The target is a LytR/AlgR family response regulator transcription factor from Alteromonadales.

Target sequence: MREVELKTITLKGDNKNDEINAAPHHILFIKSSDNYCEITIQEGASTSRKLLRVSLSGLLKQLPEKTIILRCHRSYAVNLQNIQHYSGNAGGLQLSLHTIDIKIPVSRSYVKVIKDALSLIPKSC

Starting nanobody (VHH): QVQLVESGGGLVQPGGSLRLSCAASGIALALVRAGWYRQAPGKQRELVARSTRTGNTEYADSVKGRFTISRDNDKSTVYLQMNSLKPEDTAVYYCNIVLALNPGRPDDESWGQGTQVTVSS

Structure prediction before any mutation:
């Protein structure tokens, strides 16, 4: 269903007025650092990065359940629909994205769940 | 093939406790919404507790503060801790999971066969 992928939602930080708007399917990945998440978002041919003062877990709880964004590392979550391929083994993976030249790490404890999820998602052409 | 097997039901006195388990096979629990429903004789099946894959939980008003849903993804098991049980909690309890990772397709939903909980003096 294509309707779900078009809606913009408001993601909120810990402080009043700390918020951003994003379409969840445009989020490429999220990196947490200290008290902040850096959210990398596809905007047409380019990307933007938005900061929100919130834990990675707190941010992920705000995403629609059908959004295919999973934590893959203590400090990273990735949109599985944007993964081109991966490399590595049971000790860890590196994920390649379609639209930007960045490798996203998958730590050992997340390898199984990321591989299982990738096997369930139809590939994009 | 997804299979769900509930256990831990039984007969307990009012005020007692039970812990229900739901063993899941054929799916990684980290990818699903998991929940417990119950159905008393002659009544509709109702939600008891639900846990999203990201950790948000929801409880029926009648069980808030008494029941706790949890999961152990490594053991592929979903739990319902039921404390301060009341006669009105008597029902068959069903485990439910929903996989919603496939955009453009209906959600895949699976149910267990249920486990009886009876709260009686």
């Amino acid at each position: 269903m294509r309707e779900v992928e078009l809606k913009t939602i408001t993601l909120k930080g810990d402080n009043k007025n700390d918020e951003i708007n994003a379409a969840p399917h445009h989020i490429l990945f999220i990196k947490s650092s200290d008290n902040y998440c850096e959210i990398t978002i596809q905007e047409g041919a380019s990307t933007s990065r938005k900061l929100l003062r919130v834990s990675l877990s707190g941010l992920l709880k705000q995403l629609p359940e059908k959004t295919i964004i999973l934590r893959c590392h203590r400090s990273y979550a990735v949109n599985l629909q944007n993964i081109q391929h991966y490399s590595g083994n049971a000790g860890g993976l590196q994920l390649s994205l379609h639209t930007i030249d960045i490798k996203i790490p998958v730590s050992r404890s997340y390898v199984k769940v990321i591989k299982d999820a990738l096997s369930l998602i139809p590939k994009s052409c | 093939q997804v299979q769900l097997v509930e256990s831990g039901g039984g007969l307990v006195q009012p005020g007692g406790s039970l812990r229900l388990s739901c063993a899941a096979s054929g799916i990684a629990l980290a990818l699903v919404r998991a929940g417990w429903y119950r159905q008393a004789p002659g009544k509709q099946r109702e939600l008891v507790a639900r846990s999203t894959r990201t950790g948000n939980t929801e409880y029926a008003d009648s069980v808030k503060g008494r029941f706790t849903i949890s999961r152990d993804n490594d053991k592929s098991t979903v739990y319902l801790q039921m404390n301060s049980l009341k006669p009105e909690d008597t029902a068959v309890y069903y485990c439910n999971i929903v996989l919603a990772l496939n955009p453009g397709r209906p959600d895949d939903e699976s149910w267990g066969q249920g486990t009886q909980v009876t709260v009686s003096s």

All structures and binding effects here come from computation rather than measurement.

The first step makes two replacements in the starting nanobody, our initial reference: Glu58Asp in CDR2 and Arg105Met in CDR3. Glu58 has no stable contact with the target, and Arg105 only grazes target Lys66. If both are made, binding is predicted to be comparable, so the reference stays. Asp58 and Met105 are just as peripheral as the residues they replace, which probably explains why little changes.

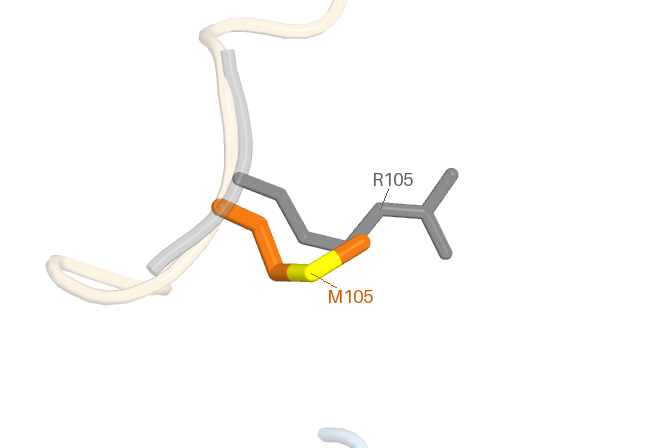
Arg105Met, with the old side chain in gray and the new one in orange; target residues, blue in the close-ups, are too distant to appear here. Only one of the repeated predictions is pictured each time, with dashes for its possible hydrogen bonds; the text goes by what most predictions agree on, which may be fewer bonds.

Next come Arg33His in CDR1 and Pro103Met in CDR3. Arg33 forms a salt bridge with target Glu65, while Pro103 brushes target Ile68 and Gln81. Against the reference, predicted binding is equivalent, and the pair is not kept. His33 still touches Glu65 but loses the salt bridge, and Met103 lies against target Ile68 and Ile121. The pose also shifts, exchanging some hydrogen bonds for others, so gains and losses may cancel.

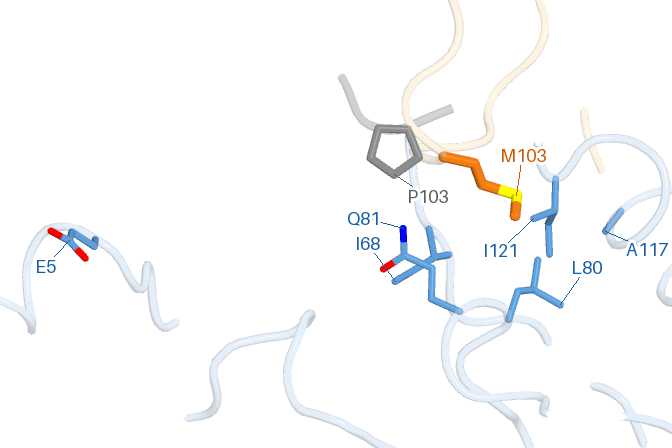
Pro103Met, with target residues including Ile68, Gln81 and Ile121.

Asn56Pro in CDR2 is tried with Arg105Tyr. Asn56 rests against target Lys61 and hydrogen-bonds to its backbone; Arg105 is at the fringe of the interface. Swapped into the reference, these replacements impair predicted binding. No reliable pose emerges, so the new contacts are unknown. Proline cannot donate a hydrogen bond and restricts the backbone, which makes it a plausible cause, though the tyrosine may contribute.

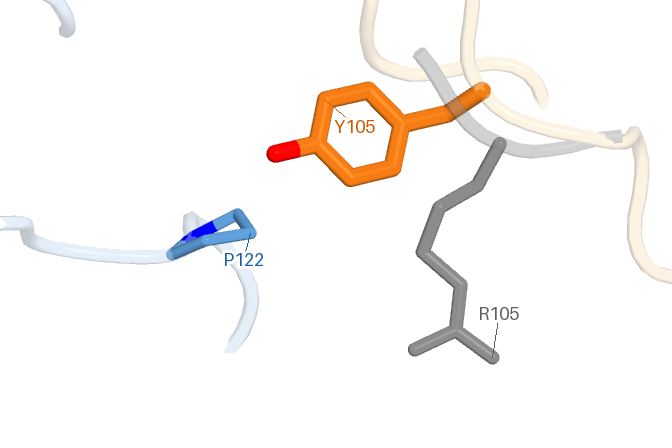
Arg105Tyr, with target Pro122.

Asn56Phe changes the same partner of target Lys61, this time alongside Leu99Phe in CDR3, where the leucine contacts target Leu120. With both in place, binding is expected to be poorer. The pose is again uncertain. Phenylalanine cannot reproduce the amide's hydrogen bond, and either ring could be too bulky for its site.

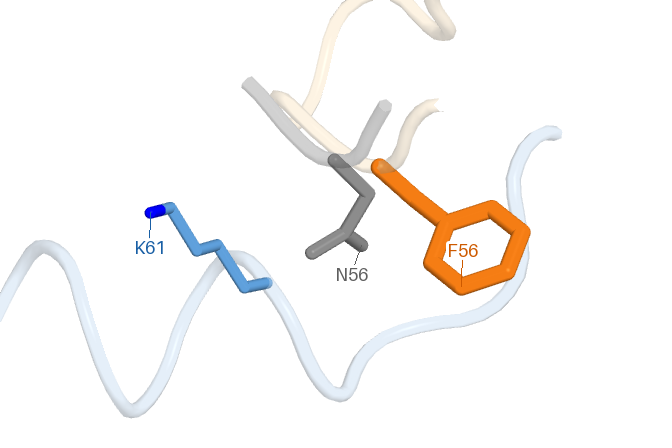
Asn56Phe, with target Lys61.

Gly55Arg in CDR2 and Gly104Pro in CDR3 replace two glycines. Gly55 skims target Lys61, and Gly104 has no persistent contact. Relative to the reference, the prediction is worse, with no dependable pose. Since neither glycine offers much contact, they may matter for loop shape: glycine allows backbone angles that other residues, especially proline, disfavor.

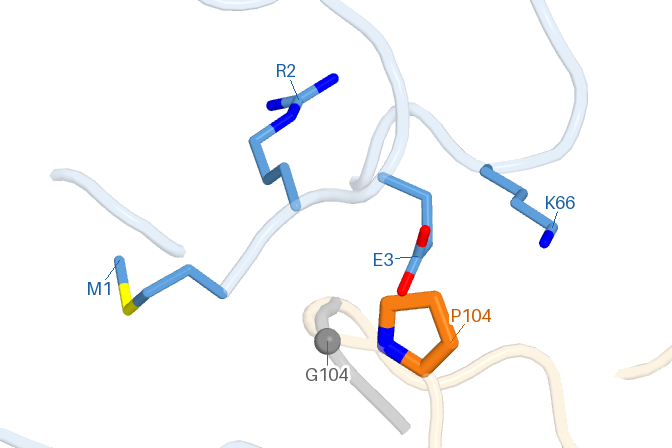
Gly104Pro, with target Met1, Arg2, Glu3 and Lys66.

The next step combines Thr54Arg in CDR2 with Leu101Met in CDR3. Thr54 sits against target Leu60 and Lys61, and Leu101 lightly touches target Ile68 and Ala117. These changes leave modelled binding essentially unaltered and are not carried forward. Yet Arg54 contacts target Leu60 and Leu63 and hydrogen-bonds to the backbone of Leu63, Pro64, Thr67 and Ile69, while Met101 meets target Ile68, Leu70 and Ala117. The cost of burying a charge and ordering two flexible side chains may offset the added contacts.

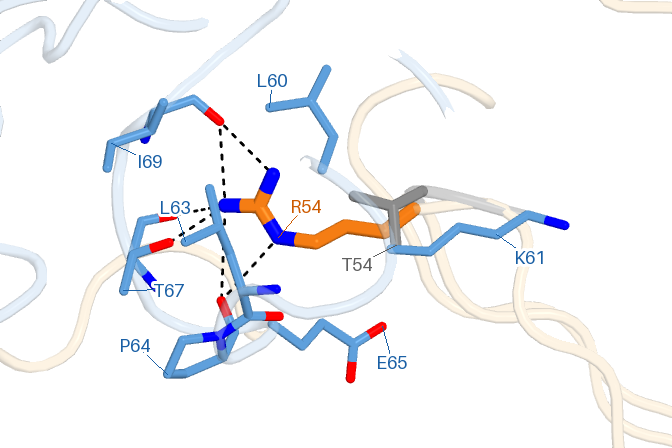
Thr54Arg, with target residues including Leu60, Leu63, Pro64, Thr67 and Ile69.

Now take Leu31Arg in CDR1 and Thr52Arg in CDR2. Leu31 lies on a target helix at Val113, Asp116 and Ala117, and Thr52 touches target Glu65. If both become arginine, binding is predicted to be far poorer. There is no trustworthy pose to inspect. Although acidic target residues are nearby, long charged side chains probably fit badly, particularly on the largely nonpolar patch under Leu31.

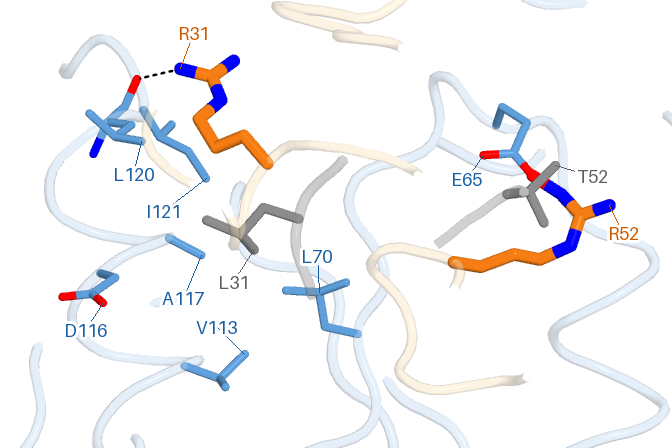
Leu31Arg and Thr52Arg, with target residues including Glu65, Val113, Asp116 and Ala117.

Arg33Gln and Pro103His revisit the arginine paired with target Glu65 and the proline near target Ile68. Compared with the reference, computed binding is worse. Gln33 hardly reaches Glu65, and His103 finds no lasting partner, although binder Ala100 now touches Glu65. The Arg33His variant also lost the salt bridge and held level, so the loss may hurt when too few other contacts make up for it.

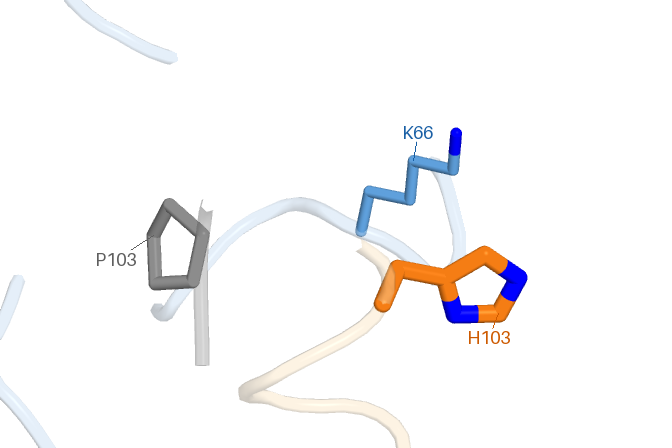
Pro103His, with target Lys66 and the old binder superimposed on the new pose.

Leu99His and Arg105Asn alter CDR3 where it meets target Leu120 and, faintly, Lys66. Put into the reference, they weaken predicted binding. Neither new residue holds a contact, and the salt bridge from binder Asp107 to target Lys66 disappears. Losing both that bridge and the leucine-to-leucine packing is the likely reason.

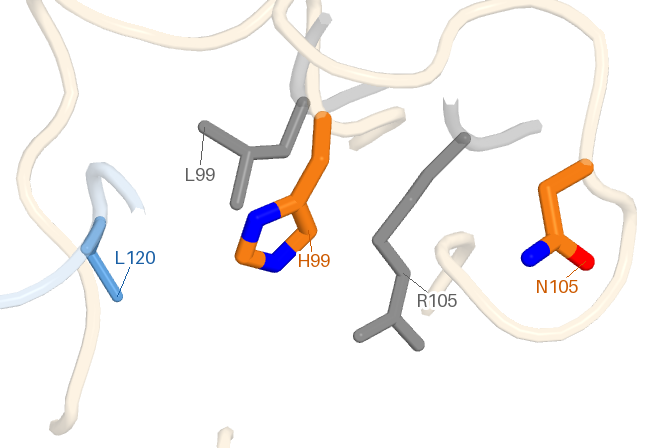
Leu99His and Arg105Asn, with target Leu120.

Thr54Tyr comes with Asn102Phe in CDR3. The threonine contacts target Leu60 and Lys61, and the asparagine contacts target Pro122. If both are made, binding is expected to be better, and this design becomes the reference. Tyr54 keeps the old contacts, adds target Leu63 and hydrogen-bonds to the backbone of Ile69. Phe102 settles against target Ile68, Leu120 and Ile121, and binder Pro103 now meets target Lys66. Both rings plausibly help by covering hydrophobic surface, though their contributions cannot be separated.

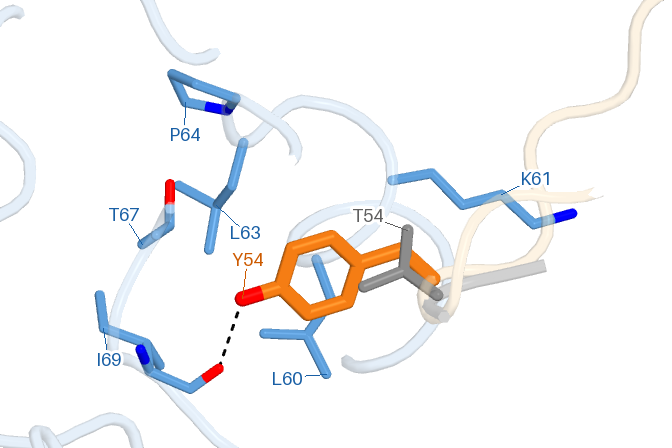
Thr54Tyr, with target residues including Leu60, Lys61, Leu63 and Ile69.

In CDR1, the next replacements are Ala28Ser and Ala30Pro. In the current reference, Ala28 only brushes target Val113 and Asp116, while Ala30 rests on Val113. Against that reference, the prediction is better, and both are kept. Ser28 contacts Asp116 and hydrogen-bonds to it, and Pro30 stays on Val113. A hydroxyl suits the carboxylate, and proline may steady the loop; either could account for the gain.

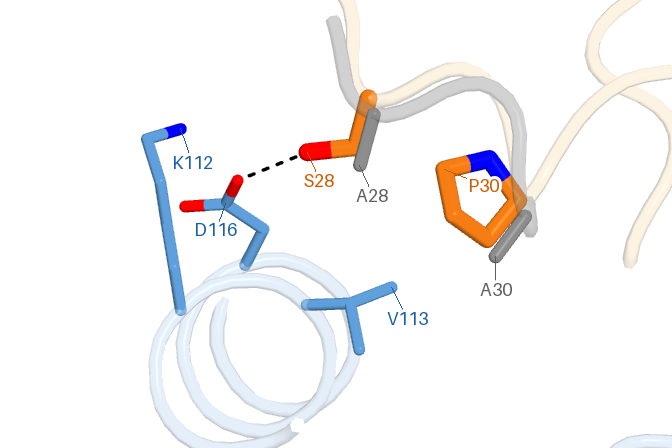
Ala28Ser and Ala30Pro, with target Lys112, Val113 and Asp116.

Ser28Thr then changes the new partner of target Asp116, and Arg105Met returns at a position grazing target Lys66 and Leu120. Together they boost predicted binding and join the reference. Thr28 preserves the hydrogen bond and also contacts target Val113, presumably thanks to its extra methyl group. Met105 hydrogen-bonds through its own backbone to Lys66. Arg105Met brought no gain in its earlier pairing, which points toward the threonine, but the background differs and neither is tested alone.

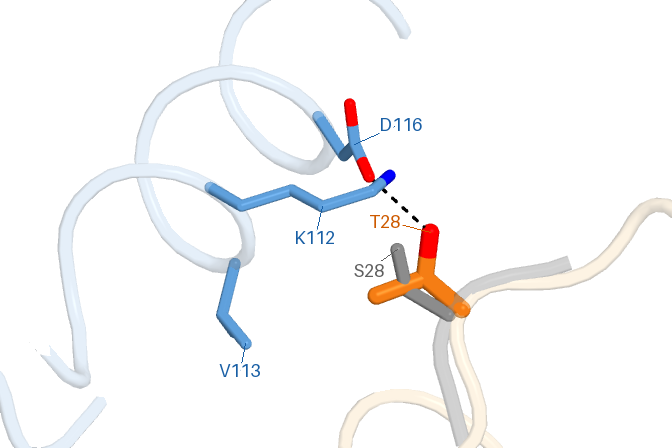
Ser28Thr, with target Lys112, Val113 and Asp116.

Arg53Lys is a single replacement in CDR2. Arg53 hydrogen-bonds to the backbone of target Glu65 and Thr67 and leans on Leu70. With lysine there, binding is predicted to be better, and the reference is updated. Lys53 makes the same contacts, so they do not explain the gain. Its smaller charged tip may simply fit this target loop more easily.

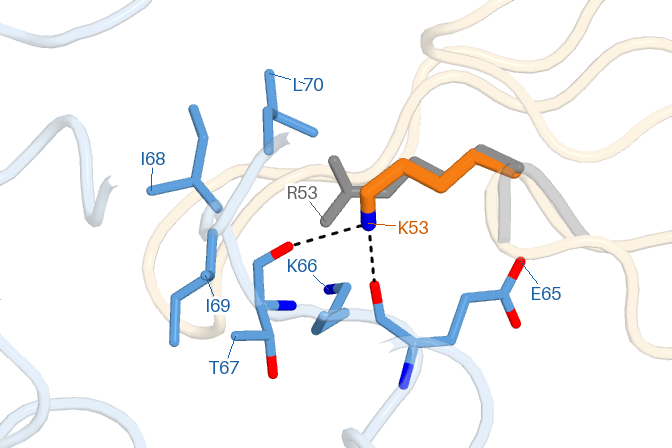
Arg53Lys, with target residues Glu65 through Leu70.

Thr28Asp and Leu31Pro both face the target helix. Thr28 contacts target Val113 and bonds to Asp116, while Leu31 covers those two plus Leu70 and Ala117. Set against the reference, the pair is computed to be worse and is dropped. Asp28 gains a salt bridge to target Lys112 but puts negative charge beside Asp116. Pro31 retains only Leu70, and CDR3 loses backbone hydrogen bonds to target Lys66 and Thr67. Repulsion and lost contacts probably outweigh the new bridge.

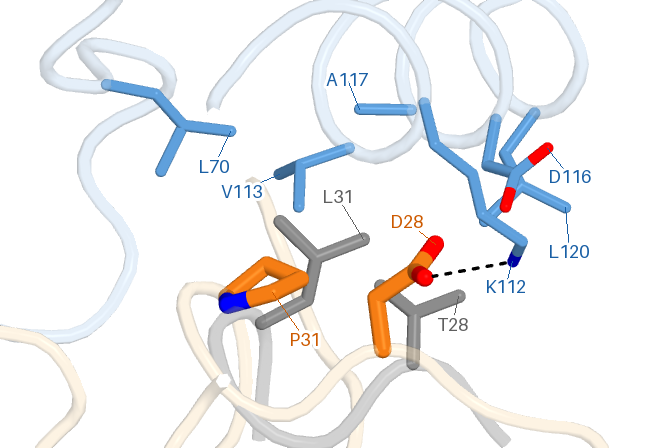
Thr28Asp and Leu31Pro, with target residues including Leu70, Lys112, Val113 and Asp116.

Gly55Thr and Pro103Arg replace a glycine skimming target Lys61 and a proline resting on target Lys66. Swapped in, they make no real difference to predicted binding, so the reference stands. Thr55 remains marginal, while Arg103 reaches target Val4 and pairs backbone to backbone with Lys66. Losses elsewhere may balance this: binder Tyr54 leaves target Lys61, and binder Leu101 and Met105 give up hydrogen bonds.

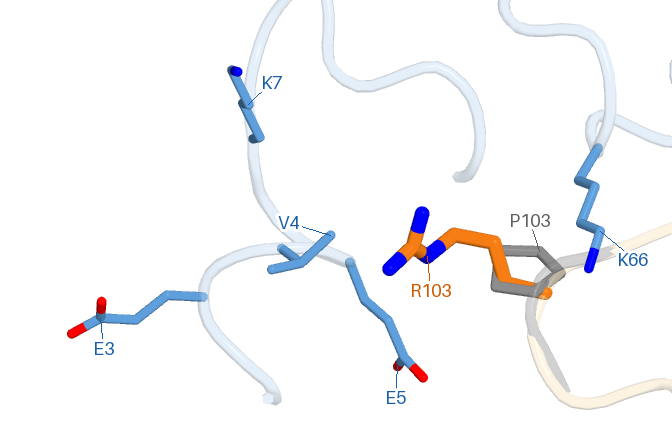
Pro103Arg, with target residues including Val4 and Lys66.

Asn56His is paired with Leu101Tyr. Asn56 still bonds to the backbone of target Lys61. Leu101 by now forms backbone-to-backbone hydrogen bonds with target Thr67 and Ile68 and contacts Ile68 and Leu120. If both are replaced, binding is expected to be far poorer. His56 has no stable contact, and Tyr101 lies against target Lys66 without the backbone pairing. Binder Tyr54, Pro103 and Met105 lose contacts too, suggesting that CDR2 and CDR3 are both unsettled.

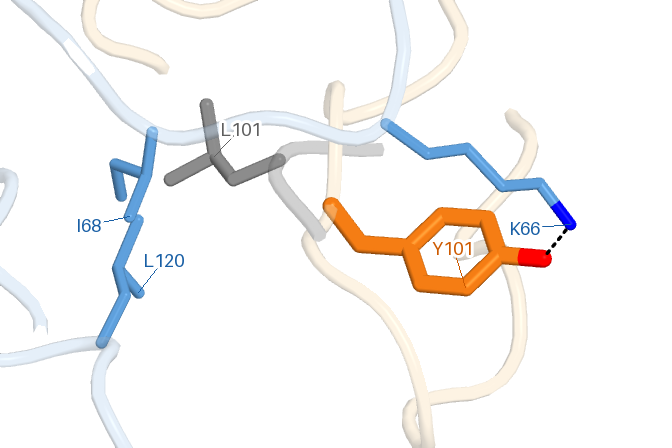
Leu101Tyr, with target Lys66, Ile68 and Leu120.

The best design overall is the reference reached with Arg53Lys. It carries Ala28Thr, Ala30Pro, Arg53Lys, Thr54Tyr, Asn102Phe and Arg105Met, has a confidently modelled interface, and is predicted to bind far better than the start.

Final sequence: QVQLVESGGGLVQPGGSLRLSCAASGITLPLVRAGWYRQAPGKQRELVARSTKYGNTEYADSVKGRFTISRDNDKSTVYLQMNSLKPEDTAVYYCNIVLALFPGMPDDESWGQGTQVTVSS

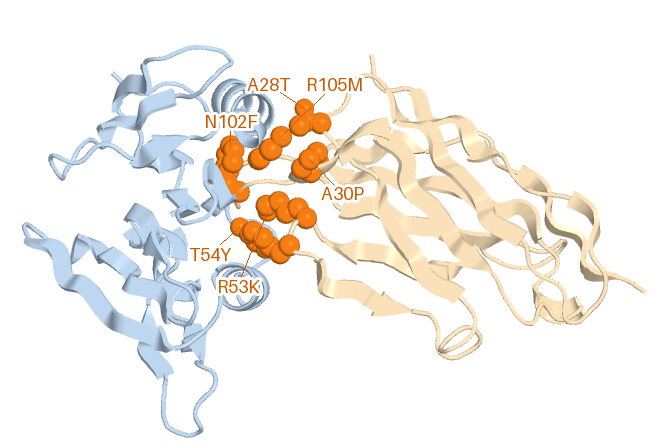
The whole final complex, with the target in pale blue, the binder in pale orange and side chains that differ from the start as orange spheres.

For this target, the predictions favor a binder that combines hydrophobic packing with hydrogen bonds to the target's backbone between Lys61 and Ile69. In CDR1, they favor a small hydroxyl side chain at 28 for target Asp116, proline at 30 and leucine at 31 against the helix, and arginine at 33 for target Glu65. In CDR2, they favor lysine at 53, tyrosine at 54 and asparagine at 56, all bonding to target backbone. In CDR3, leucines at 99 and 101 and phenylalanine at 102 cover target Ile68 and Leu120 through Pro122, while Asp107 and the backbone of Met105 hold target Lys66.

The predictions argue against negative charge at binder position 28, arginine or proline at 31, ring-bearing side chains at 56 or 99, and tyrosine at 101. The variants with arginine at 52, or arginine at 55 plus proline at 104, also fare worse. Only the preference for lysine at 53 rests on an isolated replacement, so treat the others as inferences from paired changes and modelled contacts.